The target is a DUF4864 domain-containing protein from Rhodocytophaga.

Target sequence: MLIHLSIDQPMPSPDILPQQVVAIQLKALQDNDETNTGISITFNFAAPDNKAYTGPLDKFIQLVKNPVYAPLLNFKKCEVNKIHIEGDEAQQIVIITDQTGKKSAFLFSLSKQQNGPYQNCWMTDSVIRLAYEDKLVKA

Starting antibody Fv, with VH and VL each numbered sequentially: VH: EVQLQQSGPELVKPGASVKMSCKASGYTSTNRISNWVKQSHGKSLEWIGRILFNLELEFYNQKFKGKATLTVDKSSRTAHMELRSLTSADSALYFCVRPSKGQSEVFKYWGQGTTVTVSS VL: DILLTQSPAILSVSPGERVSFSCRASQSVGMFLHWYQQRTNGSPRLVIKYASTLLSGIPSRFSGSGSGTDFTLSINSVESEDIADYYCQQELEEPYTFGGGTKLEIK

Everything said here about binding comes from computed structures, so contacts and outcomes alike are predictions, not measurements.

## Trial 1: VH G102→H

VH G102, in CDR-H3, only grazes the target's D125 and S126. What happens when it gains a side chain in the swap G102→H?

The swap is predicted to boost binding, and this design becomes the running best. H102 rests against the target's D49 and hydrogen-bonds to it, while VH R50 gains a hydrogen bond to the backbone of the target's R129. Histidine probably helps by reaching a carboxylate that glycine cannot.

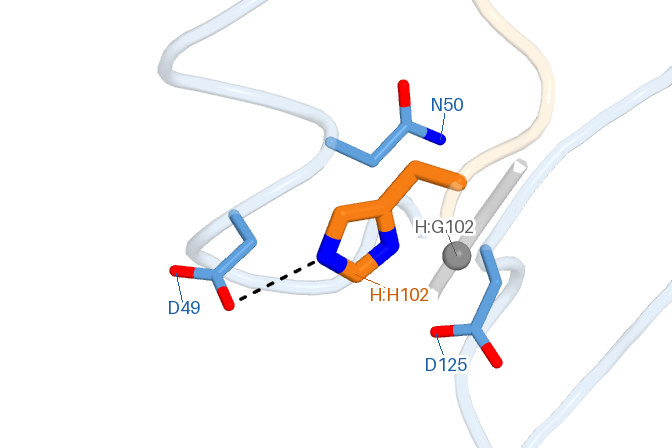
VH G102→H near the target's D49, N50 and D125, with the old residue gray, the new one orange and the target's residues blue. The close-ups each come from a single predicted structure, whose polar contacts are dashed; the text goes by what most predictions agree on, which may be fewer bonds.

## Trial 2: VH T30→N

In CDR-H1, VH T30 lies against the target's E89 and makes a backbone hydrogen bond with it. How does T30→N fare?

Predicted binding is about the same, and the running best stands. N30 still touches E89 but lacks the hydrogen bond, which suggests that bond contributes little.

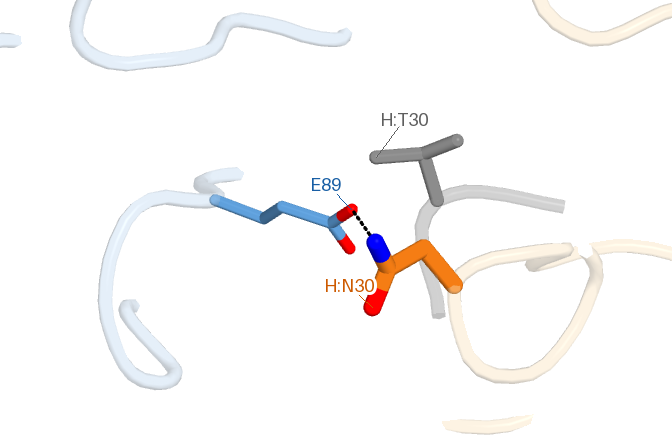
VH T30→N beside the target's E89.

## Trial 3: VH L55→V

VH L55, in CDR-H2, sits against H84 and I93 on the target's strands. What does the shorter hydrophobic side chain of L55→V do?

It is predicted to diminish binding sharply, so leucine stays. V55 touches H84 but no longer I93. With one carbon fewer, valine probably cannot span this patch.

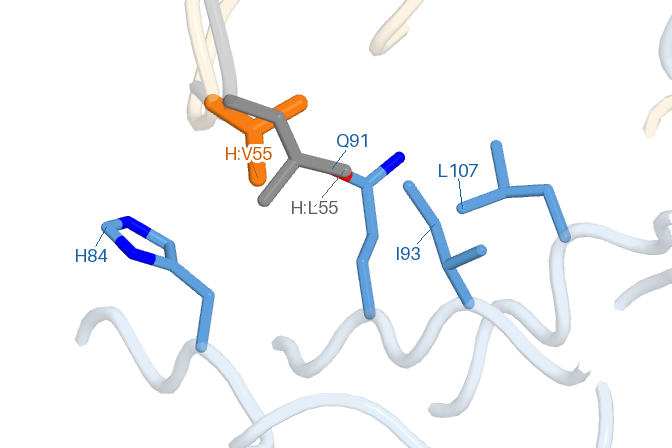
VH L55→V with the target's H84, Q91, I93 and L107.

## Trial 4: VH S29→N

In the running best, VH S29 of CDR-H1 hydrogen-bonds to the target's E89. Does S29→N make a difference?

Hardly any is predicted, and the swap is dropped. N29 leans on E89 without the hydrogen bond, another sign that bonding to this glutamate matters little.

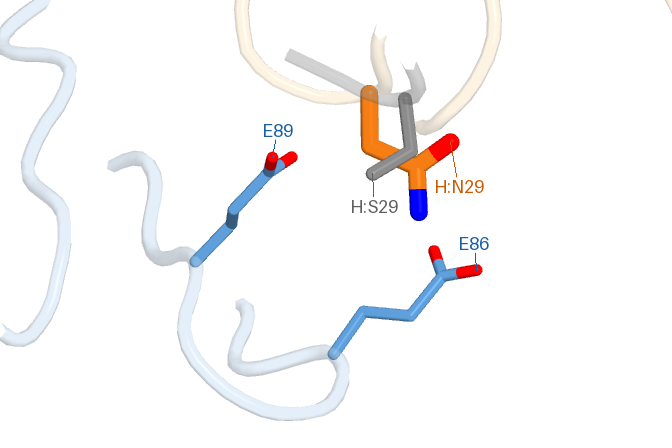
VH S29→N near the target's E86 and E89.

## Trial 5: VH S34→Y and Q103→D

VH S34, in CDR-H1, has no lasting contact with the target, and VH Q103, in CDR-H3, just brushes the target's S109, S126 and I128. What comes of making S34→Y and Q103→D together?

The pair is predicted to boost binding, and both enter the running best. Y34 makes no lasting target contact either. D103 settles against S126 and I128 and hydrogen-bonds to S126, while VH T30 gains a hydrogen bond to the target's D125. A short carboxylate suits a serine hydroxyl, but tyrosine could be shaping the loops, so neither swap can be credited alone.

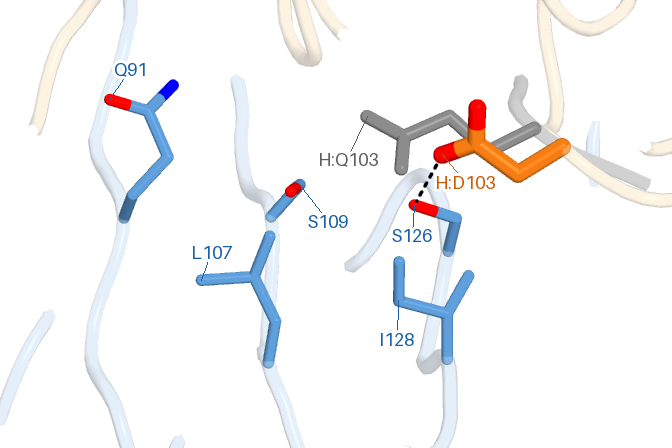
VH Q103→D among the target's Q91, L107, S109, S126 and I128.

## Trial 6: VH S29→E

VH S29 now only skims the target's E89. What follows when S29→E puts a negative charge there?

The model leaves binding essentially unchanged, and serine stays. E29 skims E89 too, perhaps too loosely for the like charges to matter.

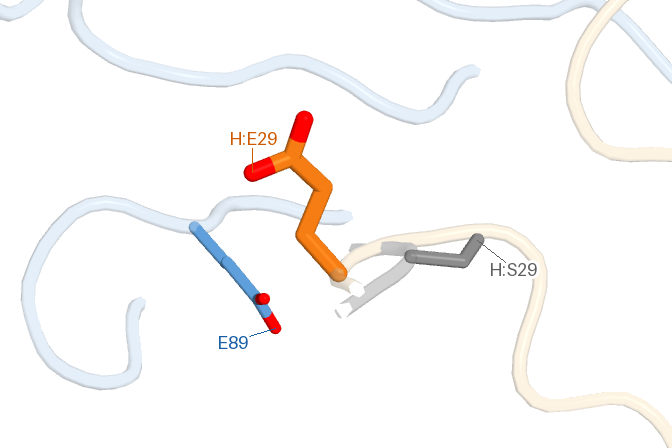
VH S29→E next to the target's E89.

## Trial 7: VH T30→R

VH T30 now touches the target's E89, hydrogen-bonds to D125 and makes a backbone hydrogen bond with Q91. How does the long, positive side chain of T30→R compare?

The two come out about level in predicted binding, so threonine remains. R30 touches E89 and the target's S111, hydrogen-bonding to the latter, and VH K74 gains a salt bridge to the target's E86. The new contacts may simply offset the lost ones.

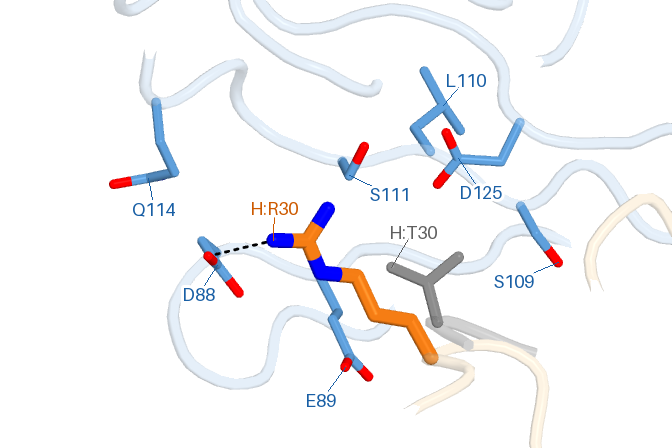
VH T30→R with the target's D88, E89, S109, L110, S111, Q114 and D125.

## Trial 8: VH N31→M

VH N31, also in CDR-H1, rests on the target's S109. What is the effect of the nonpolar swap N31→M?

Binding is predicted to hold steady, and the swap is not kept. M31 finds no consistent partner on the target, so asparagine's contact appears dispensable.

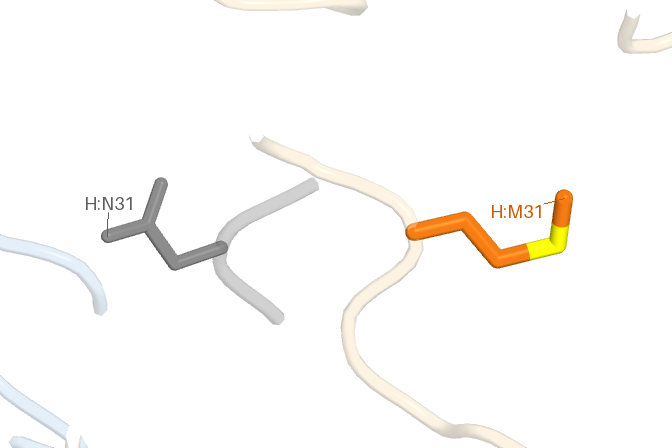
VH N31→M, with the old binder overlaid on the new pose and no target residue near enough to draw.

## Trial 9: VH N54→S

In CDR-H2, VH N54 hydrogen-bonds to the target's Q91. Where does the smaller polar side chain of N54→S lead?

Predicted binding scarcely moves, and the running best keeps asparagine. S54 hydrogen-bonds to the target's E86 instead, apparently an even exchange.

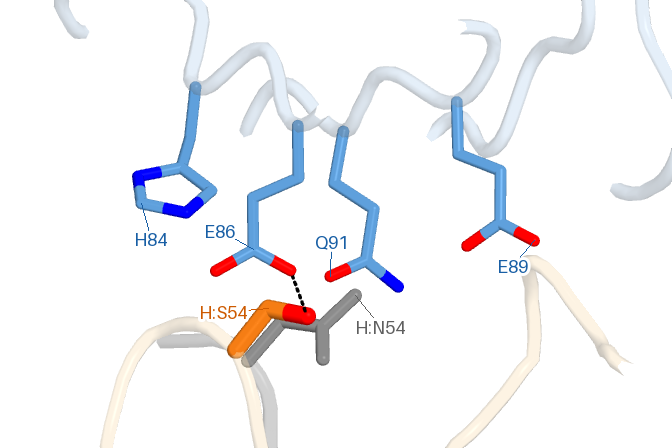
VH N54→S near the target's H84, E86, E89 and Q91.

## Trial 10: VL F32→Y

VL F32, in CDR-L1, lies against N66 and V68 in a target loop. What does adding a hydroxyl through F32→Y do?

It is predicted to boost binding, giving a new running best. Y32 keeps both contacts and adds a hydrogen bond to N66, and a salt bridge appears between VH K74 and the target's E86. Tyrosine probably suits this mixed surface by offering a ring to the valine and a polar group to the asparagine.

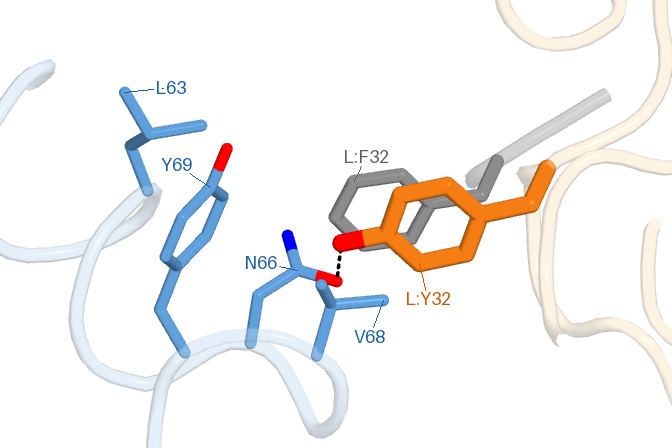
VL F32→Y with the target's L63, N66, V68 and Y69.

## Trial 11: VH N54→S

With VL Y32 in place, VH N54 hydrogen-bonds to the target's Q91 and makes a backbone hydrogen bond with H84. How does N54→S do in this setting?

Once more the prediction shows no real change in binding, and asparagine stays. S54 again bonds to the target's E86, which also gains a salt bridge from VH R32. The rearranged polar contacts seem worth about as much as the old ones.

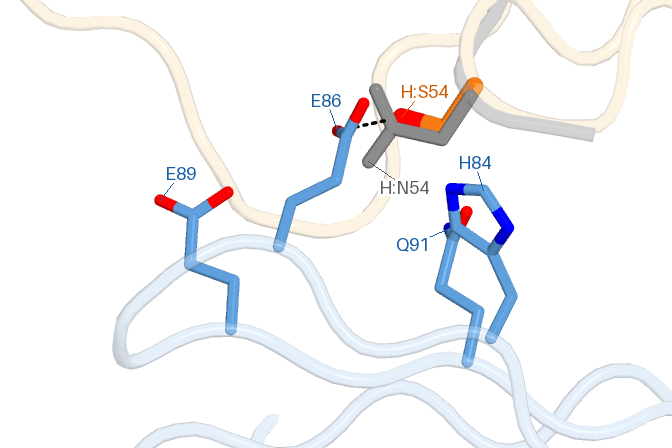
VH N54→S in the VL Y32 design, with the target's H84, E86, E89 and Q91.

## Trial 12: VH R50→N

VH R50, in CDR-H2, hydrogen-bonds to the backbone of the target's R129. What happens when R50→N makes it shorter and neutral?

This is predicted to diminish binding greatly, and arginine is retained. N50 has no stable target contact, and the salt bridge from VH K74 to the target's E86 disappears. VH F59 newly touches the target's E133 and VL E94 bonds to the backbone of its A131, but these do not compensate. Arginine's reach to the backbone is the likely missing piece.

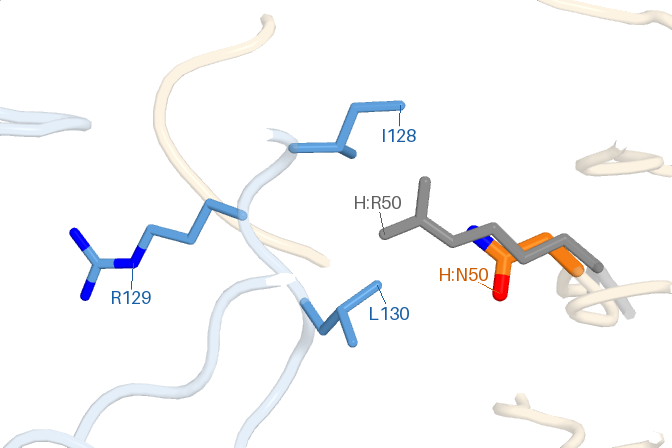
VH R50→N beside the target's I128, R129 and L130.

## Trial 13: VH L52→Y

VH L52, in CDR-H2, meets L107 on a target strand. What does the larger, aromatic side chain of L52→Y bring?

The swap is predicted to diminish binding severely and is discarded. The model cannot place this design with confidence, so no new contacts can be described. Tyrosine may be too bulky or too polar for a spot where leucine meets leucine.

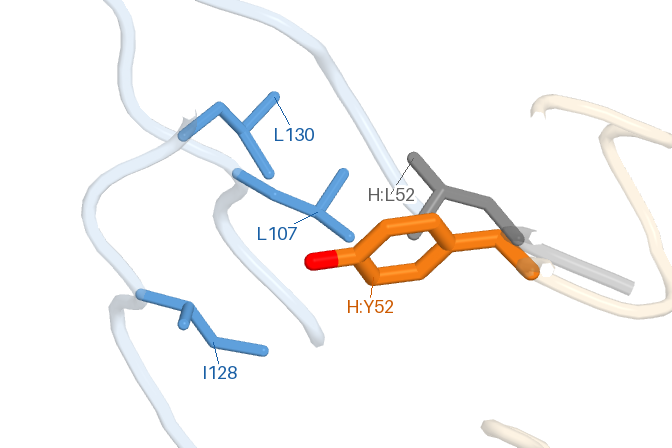
VH L52→Y with the target's L107, I128 and L130.

## Trial 14: VL E94→Q

VL E94, in CDR-L3, sits against the target's A131. Does removing its charge with E94→Q matter?

Predicted binding stays much as it was, as does the running best. Q94 keeps the A131 contact, though VH L57 loses touch with the target's K135. Against an alanine, charge probably counts for little.

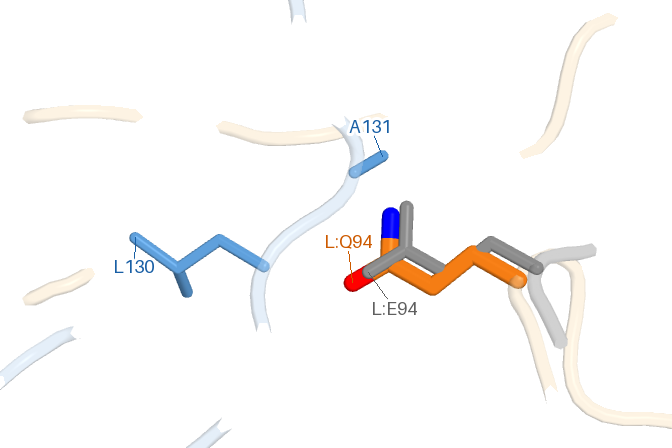
VL E94→Q near the target's L130 and A131.

## Trial 15: VH N54→A

VH N54 still has its hydrogen bond to the target's Q91 and its backbone hydrogen bond with H84. What results from trimming it to a methyl group with N54→A?

The swap is predicted to boost binding and joins the running best. A54 only grazes the target's H84, E86 and Q91. VH T30 loses its contacts with the target's E89 and D125, and VH R32 its salt bridge to E89. These contacts do not explain the gain. Since serine brings no benefit, small size alone is not enough; alanine may avoid the cost of partly burying a polar group.

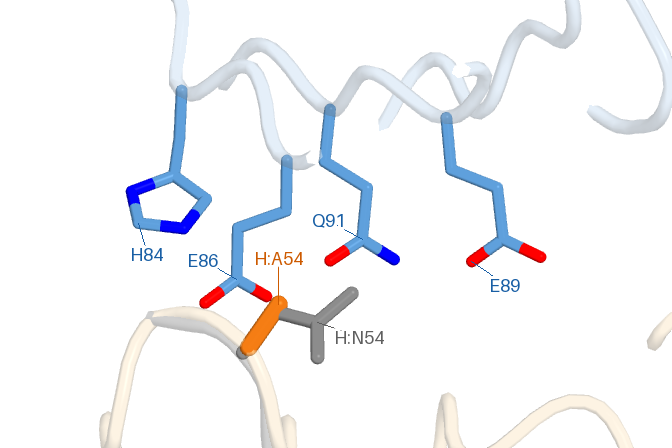
VH N54→A with the target's H84, E86, E89 and Q91.

## The overall best design

The best design carries VH S34→Y, N54→A, G102→H and Q103→D, plus VL F32→Y. Its interface is modelled with confidence, and it is predicted to bind far better than the start.

Final sequence: VH: EVQLQQSGPELVKPGASVKMSCKASGYTSTNRIYNWVKQSHGKSLEWIGRILFALELEFYNQKFKGKATLTVDKSSRTAHMELRSLTSADSALYFCVRPSKHDSEVFKYWGQGTTVTVSS VL: DILLTQSPAILSVSPGERVSFSCRASQSVGMYLHWYQQRTNGSPRLVIKYASTLLSGIPSRFSGSGSGTDFTLSINSVESEDIADYYCQQELEEPYTFGGGTKLEIK

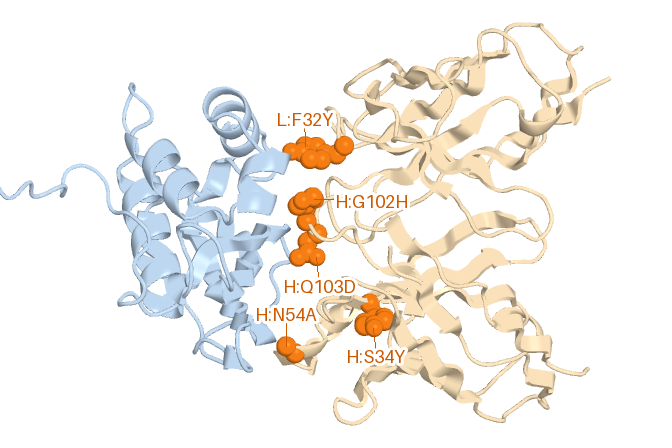
The final complex, with the target pale blue, the binder pale orange and the side chains that differ from the start as orange spheres.

## What this target wants

The predictions favor a largely hydrophobic CDR-H2, with leucine at VH 52 against the target's L107 and L130, leucine at VH 55 across H84 and I93, and alanine at VH 54. Beside them, VH L57 and F59 cover the target's L130, K135 and L136, and the long VH R50 reaches the backbone of R129.

In CDR-H3 they favor polar side chains: histidine at VH 102 for the target's D49, and aspartate at VH 103 for S126, though the latter is tested only together with VH Y34. VH K101 adds a salt bridge to D49, while VH S104 and E105 hydrogen-bond to the target's Y53. At VL 32, tyrosine serves both the target's N66 and V68.

The swaps tried at VH 29, 30 and 31 and VL 94 make little predicted difference. The ones to avoid are those that shorten VH R50 or L55, or put a bulky aromatic such as tyrosine in place of VH L52.